The target is a secretion system C-terminal sorting domain-containing protein from Chitinophagaceae.

Target sequence: MRQKLNRILQIDQTGSGGNDGTPKVPNPEIMIPKVVVRPNPFFTSITLDVTCAQGKHVIVRMFDEDDKIVKMFSWFLVKGINITNISEVEFLPSGVYSLDIVDLEGDVLYSTHISKG

Starting nanobody, numbered sequentially along its chain: QVQLQESGGGLVQPGSSLRLSCAASGFDFSKSIMAWVRQAPGKGPEWVSSISGSGDQTWYATSVKGRFSISRDNPSKTLYLQMNSLRPEDSAVYYCARFPTRKNGSTRTYRGQGTQVTVSS

Computed backbone of the complex, before any changes:
């Protein structure tokens, strides 16, 4: 069963193609909220702690060094703080993994590397 | 030049099955992670399912797990969604999508025009 804590994400980079979505004012919806991924290195679980400016459906993906997906799930982020847990990772090989969060338009909202100890 | 065209939607009764198809061209289909995304009127889009390039790994939203089955035929560059035990809440426009496989998103998600699925008695 998926760990579910309802919190929100906003990115600090935009893959939405640079289209002029909000030219008139600083748009808080394009400000990237904070994402904390802990612990690093991870052992038995990973906590995602996401603060987001607006509600958004996202997909969390985790890749091994060969770009194979080892975890993938959807997460409905709400405005404010969102926390969830990725479990069943204890048997992953030690090494470096990529973790990203993408929206349903395909924009990469967050990307990082984390290590399995 | 990326083109995705969905088909197979329709009006059906609850409990029915439908099979959606998506014809793809303009990219290396067999190397791409493919997905189905749906959007009901007045709601934001919802991820339904994804499949790896080879088809050996599949993922499903909790709301459809056990009822829907994603598959692909790489020689014909076609993606499928078998939808069983359809419920009124499955009513939506269904889009075939190619999600980026690389972090930092140098490639956008592409999707087609969608195919309407309506489940009502």
């Amino acid at each position: 069963m998926r760990q579910k804590l309802n919190r929100i994400l906003q990115i600090d980079q935009t893959g939405s193609g640079g289209n002029d979505g909000t030219p008139k004012v600083p748009n808080p919806e394009i400000m990237i909220p904070k994402v904390v991924v802990r612990p690093n290195p991870f052992f038995t679980s990973i906590t995602l702690d996401v603060t987001c400016a607006q509600g958004k459906h996202v997909i969390v993906r985790m890749f091994d060094e060969d770009d194979k997906i080892v975890k993938m799930f959807s997460w409905f982020l709400v405005k404010g703080i969102n926390i969830t847990n990725i479990s069943e990772v204890e048997f992953l090989p030690s090494g470096v993994y990529s973790l990203d969060i993408v929206d349903l338009e395909g924009d990469v909202l967050y990307s990082t590397h984390i290590s399995k100890g | 030049q990326v083109q995705l065209q969905e088909s197979g939607g329709g009006l059906v009764q609850p409990g029915s099955s439908l099979r959606l198809s998506c014809a793809a061209s303009g990219f290396d289909f067999s190397k791409s992670i493919m997905a189905w995304v749906r959007q009901a009127p007045g709601k934001g889009p919802e991820w339904v399912s994804s499949i790896s390039g080879s088809g050996d790994q599949t993922w499903y939203a909790t709301s459809v797990k056990g009822r829907f089955s994603i598959s692909r035929d790489n020689p014909s560059k076609t993606l499928y969604l078998q939808m069983n035990s359809l419920r009124p809440e499955d009513s939506a426009v269904y889009y075939c999508a190619r999600f980026p496989t690389r972090k930092n998103g140098s490639t956008r998600t592409y999707r087609g025009q969608g195919t309407q699925v309506t489940v009502s008695s």

All structures and outcomes here are computed rather than measured, with each effect inferred by comparing predicted interfaces.

## Mutant 1: positions 99 and 104

With Phe99→Ile and Asn104→Thr in CDR3, the nanobody is predicted to bind far more weakly than the starting design, which remains the reference. Phe99 rests against the target's Ile59, Val102 and Leu104, whereas Asn104 has no steady partner. The mutant cannot be placed reliably on the target. Removing an aromatic ring from this hydrophobic patch is a plausible cause, though neither mutation is tested alone.

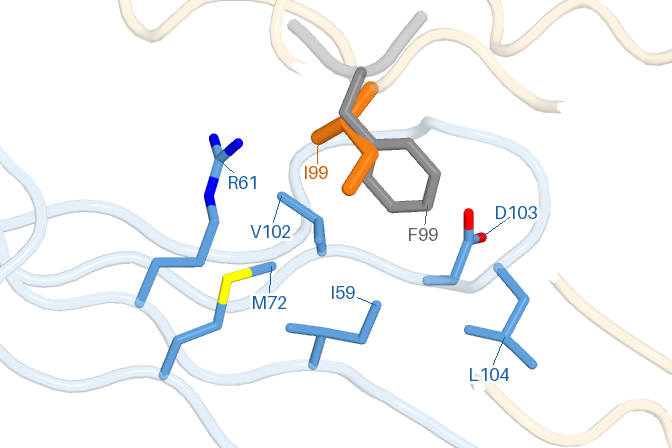
Phe99→Ile is shown with the old side chain in gray, the new one in orange and target residues, including Ile59, Val102 and Leu104, in blue. Dashes in these pictures mark polar contacts in a single prediction; the text follows the consensus of the predictions, so the two can differ.

## Mutant 2: positions 101 and 109

Thr101→Val and Thr109→Glu, both in CDR3, are together predicted to weaken binding. Neither residue at position 101 holds a steady contact, but Thr109 hydrogen-bonds to the backbone of the target's Glu105 and Gly106. In a shifted pose, Glu109 still leans on Glu105 but lacks those bonds, and the neighboring negative charges may repel.

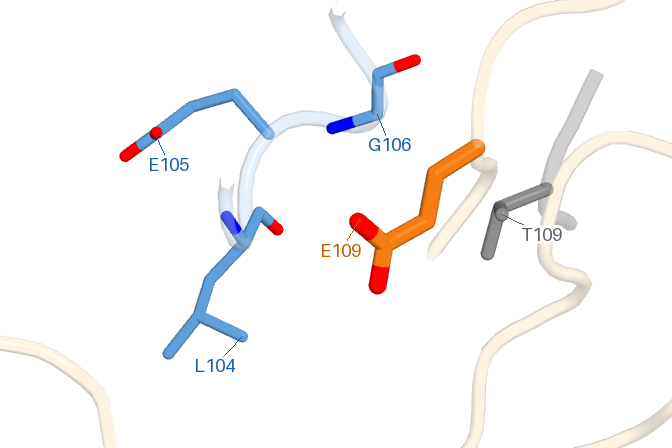
Thr109→Glu appears beside the target's Leu104, Glu105 and Gly106.

## Mutant 3: positions 59, 103 and 108

Combining Trp59→Met in CDR2 with Lys103→Asn and Arg108→Gln in CDR3 gives a much poorer predicted binder, with no dependable pose. In the reference, Trp59 covers the target's Ile69 and Met72, while Lys103 has no steady contact and Arg108 only grazes the surface. Loss of the broad indole ring is therefore the leading suspect.

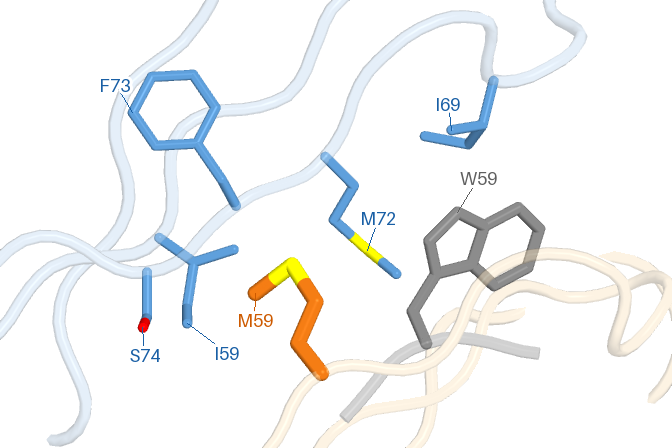
Trp59→Met is drawn with target residues including Ile69 and Met72.

## Mutant 4: positions 33 and 59

Ile33→Met in CDR1, paired with Trp59→Asn, is predicted to weaken binding. Met33 preserves the contact with the target's Ile69, but Asn59 gives up Ile69 and keeps only Met72. The pose shifts, and the binder's Phe99 leaves the target's Leu104. A small polar amide probably covers this nonpolar surface less well than tryptophan.

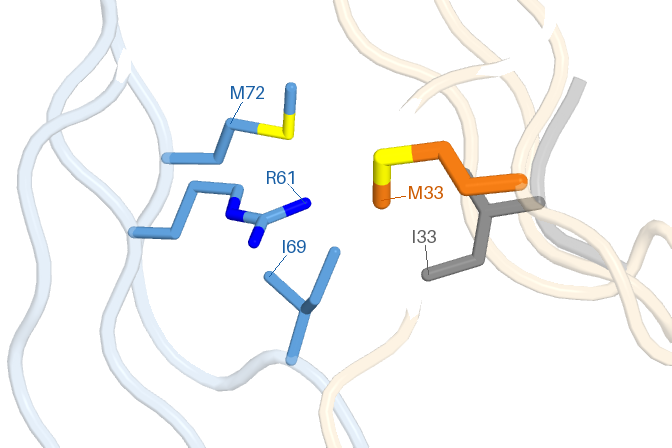
Ile33→Met is shown near the target's Arg61, Ile69 and Met72.

## Mutant 5: positions 33, 105 and 107

The mutant carrying Ile33→Thr, plus Gly105→His and Thr107→Gln in CDR3, is predicted to bind more tightly and becomes the reference. Thr33 only brushes the target's Ile69, where isoleucine packed. Of the two previously unengaged CDR3 positions, His105 stays free and Gln107 just reaches the target's Gly106. The binder's Thr109 gains a backbone-to-backbone hydrogen bond with the target's Glu105, so the benefit may come indirectly from a better-seated loop.

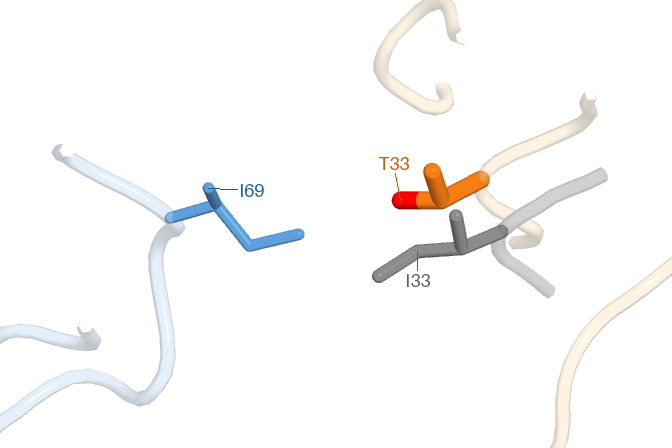
Ile33→Thr appears with the target's Ile69.

## Mutant 6: positions 50, 102 and 108

Ser50→Gly in CDR2, with Arg102→Ile and Arg108→Tyr in CDR3, yields a poorer predicted binder. Gly50 loses serine's contact with the target's Met72. In the current reference, Arg102 lies against the target's Phe63 and Ser98 and hydrogen-bonds to Ser98 and Ser111. Isoleucine meets Phe63, Asp67 and Asp100 there, but its side chain cannot form such bonds. Either loss could matter, while position 108 stays marginal.

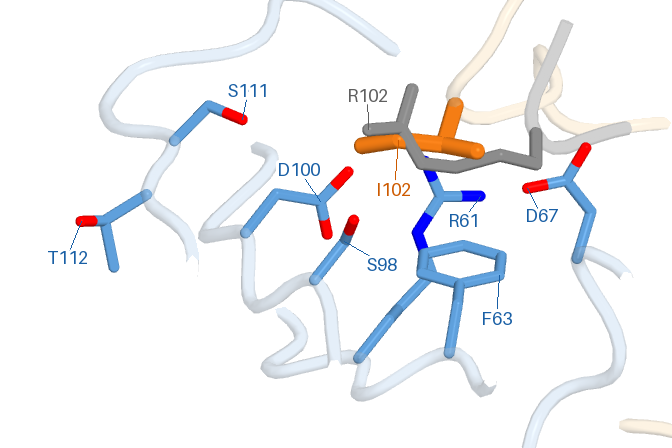
Arg102→Ile is drawn among target residues including Phe63, Asp67, Ser98 and Ser111.

## Mutant 7: positions 101 and 108

Thr101→Asp with Arg108→Lys leaves predicted binding about the same, and the reference stands. Before and after, position 101 only skims the target's Arg61, as position 108 does its Glu105. Both new side chains complement their neighbor's charge, but such glancing contacts apparently add little.

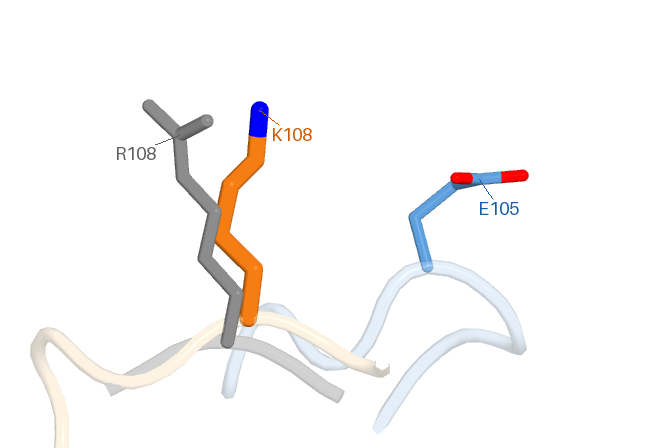
Arg108→Lys is shown with the target's Glu105.

## Mutant 8: positions 50, 59 and 100

Ser50→Ala, Trp59→Met and the CDR3 mutation Pro100→Leu are predicted to weaken binding greatly. All three alter contact residues: Ser50 meets the target's Met72, Trp59 its Ile69 and Met72, and Pro100 its Arg61 and Gly106. No trustworthy pose emerges, as in the earlier mutant containing Trp59→Met, but the damage cannot be assigned to one mutation.

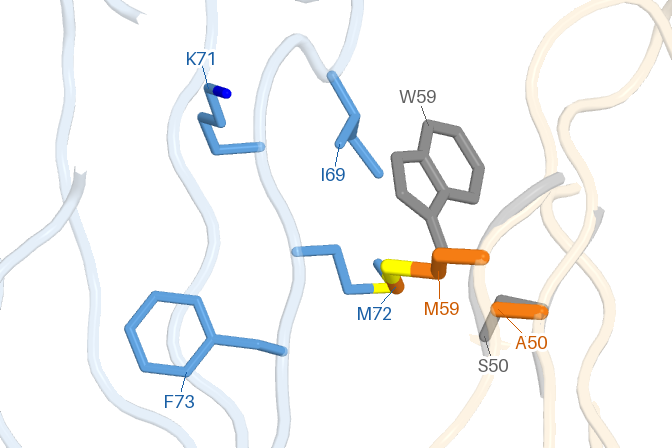
Trp59→Met and Ser50→Ala are overlaid on the reference pose near the target's Ile69, Lys71, Met72 and Phe73.

## Mutant 9: position 100

Pro100→Ile alone makes a poorer predicted binder. Isoleucine retains both the backbone hydrogen bond to the target's Arg61 and the packing against Gly106, but the binder's adjacent Phe99 trades the target's Leu104 for Met72. Proline restricts backbone rotation, so its value may lie in shaping CDR3.

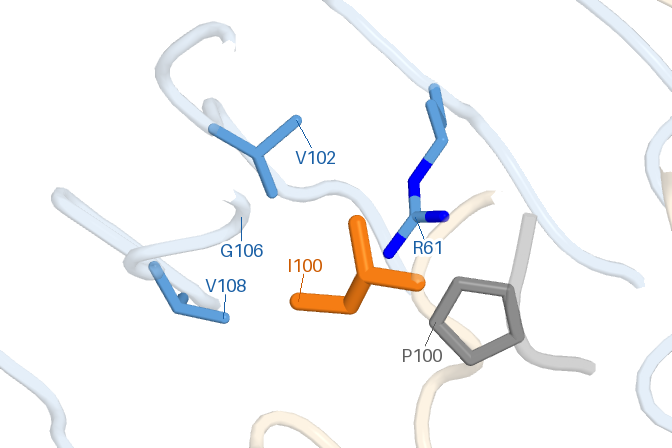
Pro100→Ile appears beside the target's Arg61, Val102, Gly106 and Val108.

## Mutant 10: position 106

Predicted binding is essentially unchanged by Ser106→Asn in CDR3, which is not kept. Neither side chain contacts the target consistently, so this exchange of small polar residues presumably has little to disturb.

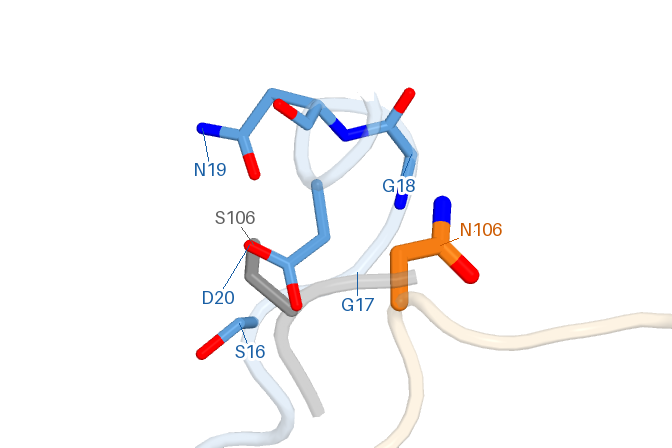
Ser106→Asn is shown near the target's Ser16 through Asp20, with the reference overlaid on the mutant's pose.

## Mutant 11: positions 33 and 52

Thr33→Leu and the CDR2 mutation Ser52→Asp are predicted to strengthen binding, and both enter the reference. Leu33 packs against the target's Ile69, which threonine hardly reached, while position 52 remains without a steady partner. The binder's Phe99 loses the target's Leu104, so that contact seems dispensable. Renewed hydrophobic packing may explain the gain, although Asp52 could contribute.

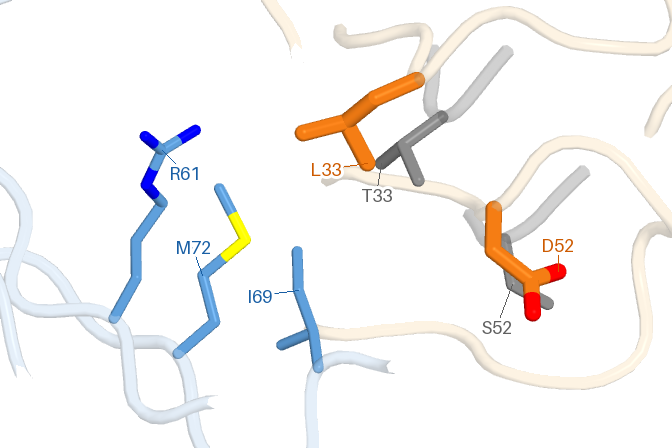
Thr33→Leu and Ser52→Asp are drawn with the target's Arg61, Ile69 and Met72.

## Mutant 12: positions 33, 59 and 102

With Leu33→His, Trp59→Tyr and Arg102→Lys, the nanobody is predicted to bind far more weakly. His33 exchanges the target's Ile69 for Met72 and a hydrogen bond to Arg61. Tyr59 keeps tryptophan's partners and adds a bond to the Ile69 backbone. Lys102 preserves the packing and the salt bridge to the target's Asp67 that arginine now makes, but bonds to the Asp64 backbone instead of Ser98.

The pose shifts, however. The binder's framework Pro45 loses its backbone hydrogen bond to the target's His57, Thr109 loses one to the target's Leu104, and Pro100 moves from the target's Gly106 to Val108. The new local bonds apparently cannot offset these wider changes.

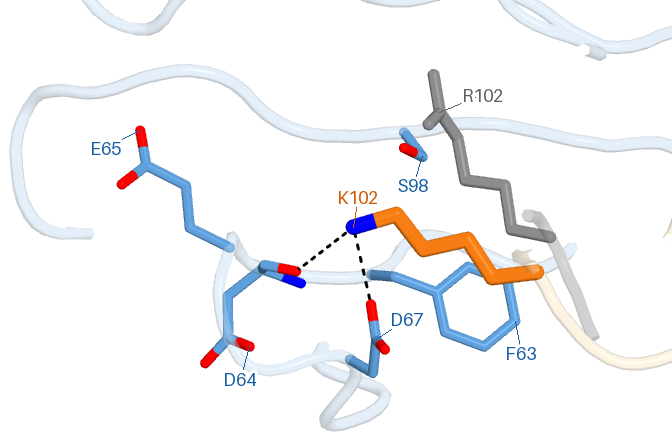
Arg102→Lys appears near the target's Phe63, Asp64, Asp67 and Ser98, with the reference overlaid on the mutant's pose.

## Mutant 13: position 105

His105→Tyr is predicted to bind about as tightly as the reference and is not adopted. Histidine by now packs against the target's Val108; tyrosine does too, and adds a hydrogen bond to Asp100. As the pose shifts, the binder's Leu33 and Phe99 gain packing, but Arg102 loses its salt bridge and Thr109 loses bonds to the target's Leu104 and Glu105. Gains and losses seem to cancel.

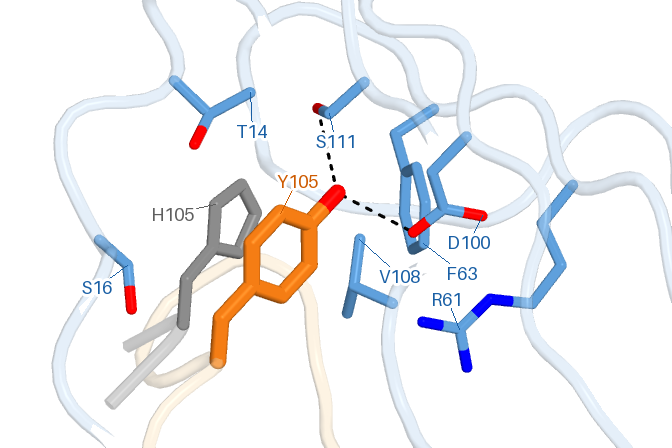
His105→Tyr is shown with target residues including Arg61, Asp100 and Val108.

## Mutant 14: position 32

Ser32→Tyr in CDR1 produces a much poorer predicted binder. Neither residue has a steady target contact. Elsewhere, the binder's Leu33 and Phe99 gain packing, while Thr109 loses its bond to the target's Leu104 backbone. The bulky ring might disturb the nanobody's own loops, but the contacts do not explain so large an effect.

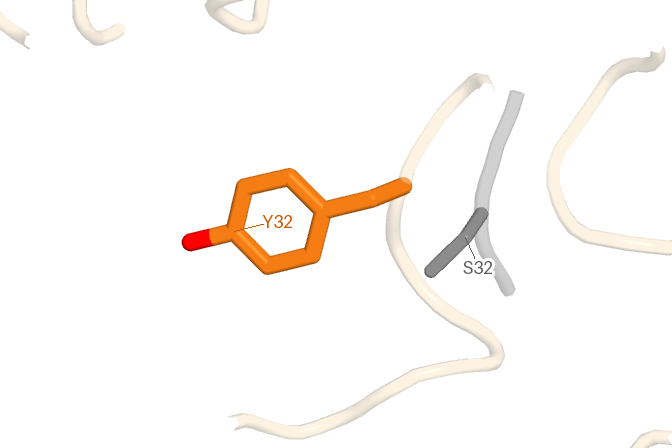
Ser32→Tyr is shown with no target residue close enough to draw.

## Mutant 15: positions 33, 102 and 109

Leu33→Arg, Arg102→Leu and Thr109→Ile are predicted to weaken binding sharply, leaving no reliable pose. Judging from the reference, Arg33 brings charge to the target's nonpolar Ile69, Leu102 cannot bond to its Asp67 or Ser98, and Ile109 has no hydroxyl to offer its Leu104–Gly106 backbone. Any of these mismatches could contribute.

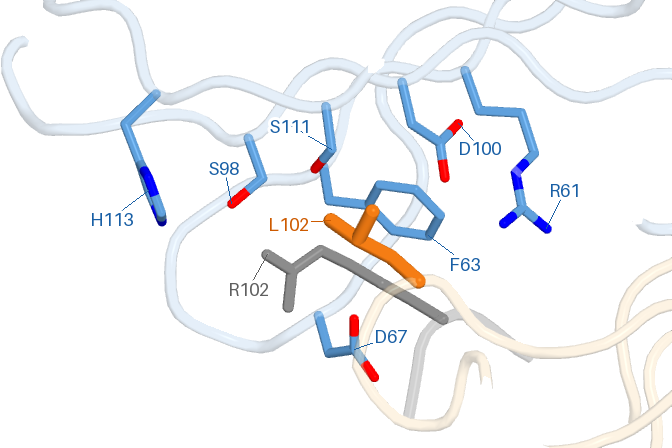
Arg102→Leu is drawn with target residues including Phe63, Asp67 and Ser98.

## Mutant 16: position 57

Gln57→Ser in CDR2 gives a better predicted binder, which becomes the reference. Glutamine lies against the target's Lys68, whereas the shorter serine scarcely reaches it. This mutation alone accounts for the gain, yet no new contact explains it. Serine may ease crowding or lose less flexibility on binding.

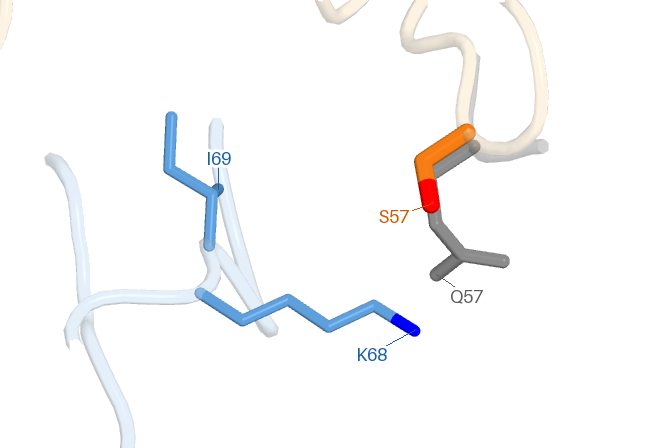
Gln57→Ser appears beside the target's Lys68 and Ile69.

## Mutant 17: position 33

On its own, Leu33→His is predicted to weaken binding. Histidine keeps the contact with the target's Ile69, adds Met72 and hydrogen-bonds to Arg61. But the pose shifts: the binder's Phe99 trades the target's Met72 for Val102, and Thr109 loses bonds to the target's Leu104 and Glu105. As in mutant 12, the new polar contact may come at the expense of the overall fit.

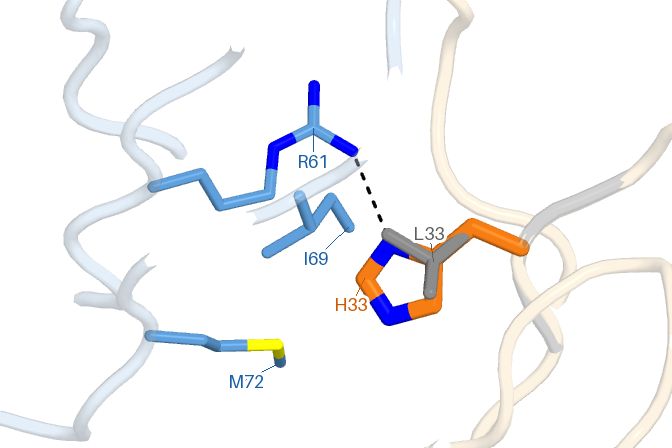
Leu33→His is shown near the target's Arg61, Ile69 and Met72, with the reference overlaid on the mutant's pose.

## What the predictions favor

The best design is mutant 16, which carries Ile33→Leu, Ser52→Asp, Gln57→Ser, Gly105→His and Thr107→Gln. Its interface is modeled with confidence, and it is predicted to bind far more tightly than the starting nanobody.

Final sequence: QVQLQESGGGLVQPGSSLRLSCAASGFDFSKSLMAWVRQAPGKGPEWVSSIDGSGDSTWYATSVKGRFSISRDNPSKTLYLQMNSLRPEDSAVYYCARFPTRKNHSQRTYRGQGTQVTVSS

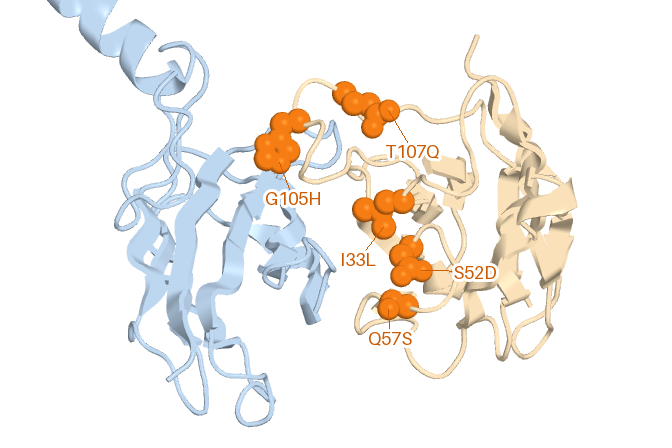
The whole complex shows the target in pale blue and the binder in pale orange, with side chains that differ from the start as orange spheres.

The predictions favor hydrophobic cover for the target's Ile59, Ile69 and Met72, supplied by the binder's aromatic Trp47, Trp59 and Phe99, with leucine preferred over histidine at position 33. Every mutant replacing Trp59 or Phe99 fares worse, though each carries other mutations too.

Around this patch, they favor a set of polar anchors. The binder's Thr109 bonds to the target's Leu104–Gly106 backbone, and Arg102 lies against the target's Phe63 while bonding to Ser98. The backbones of the binder's Pro45 and Pro100 engage the target's His57 and Arg61, respectively. At position 57, a small serine is preferred to glutamine.

The predictions argue against tyrosine at binder position 32, against replacing Pro100 with a branched hydrophobic residue and, less directly, against giving up the polar groups of Arg102 and Thr109. They also discourage adding a hydrogen bond when it shifts the pose and breaks bonds already in place.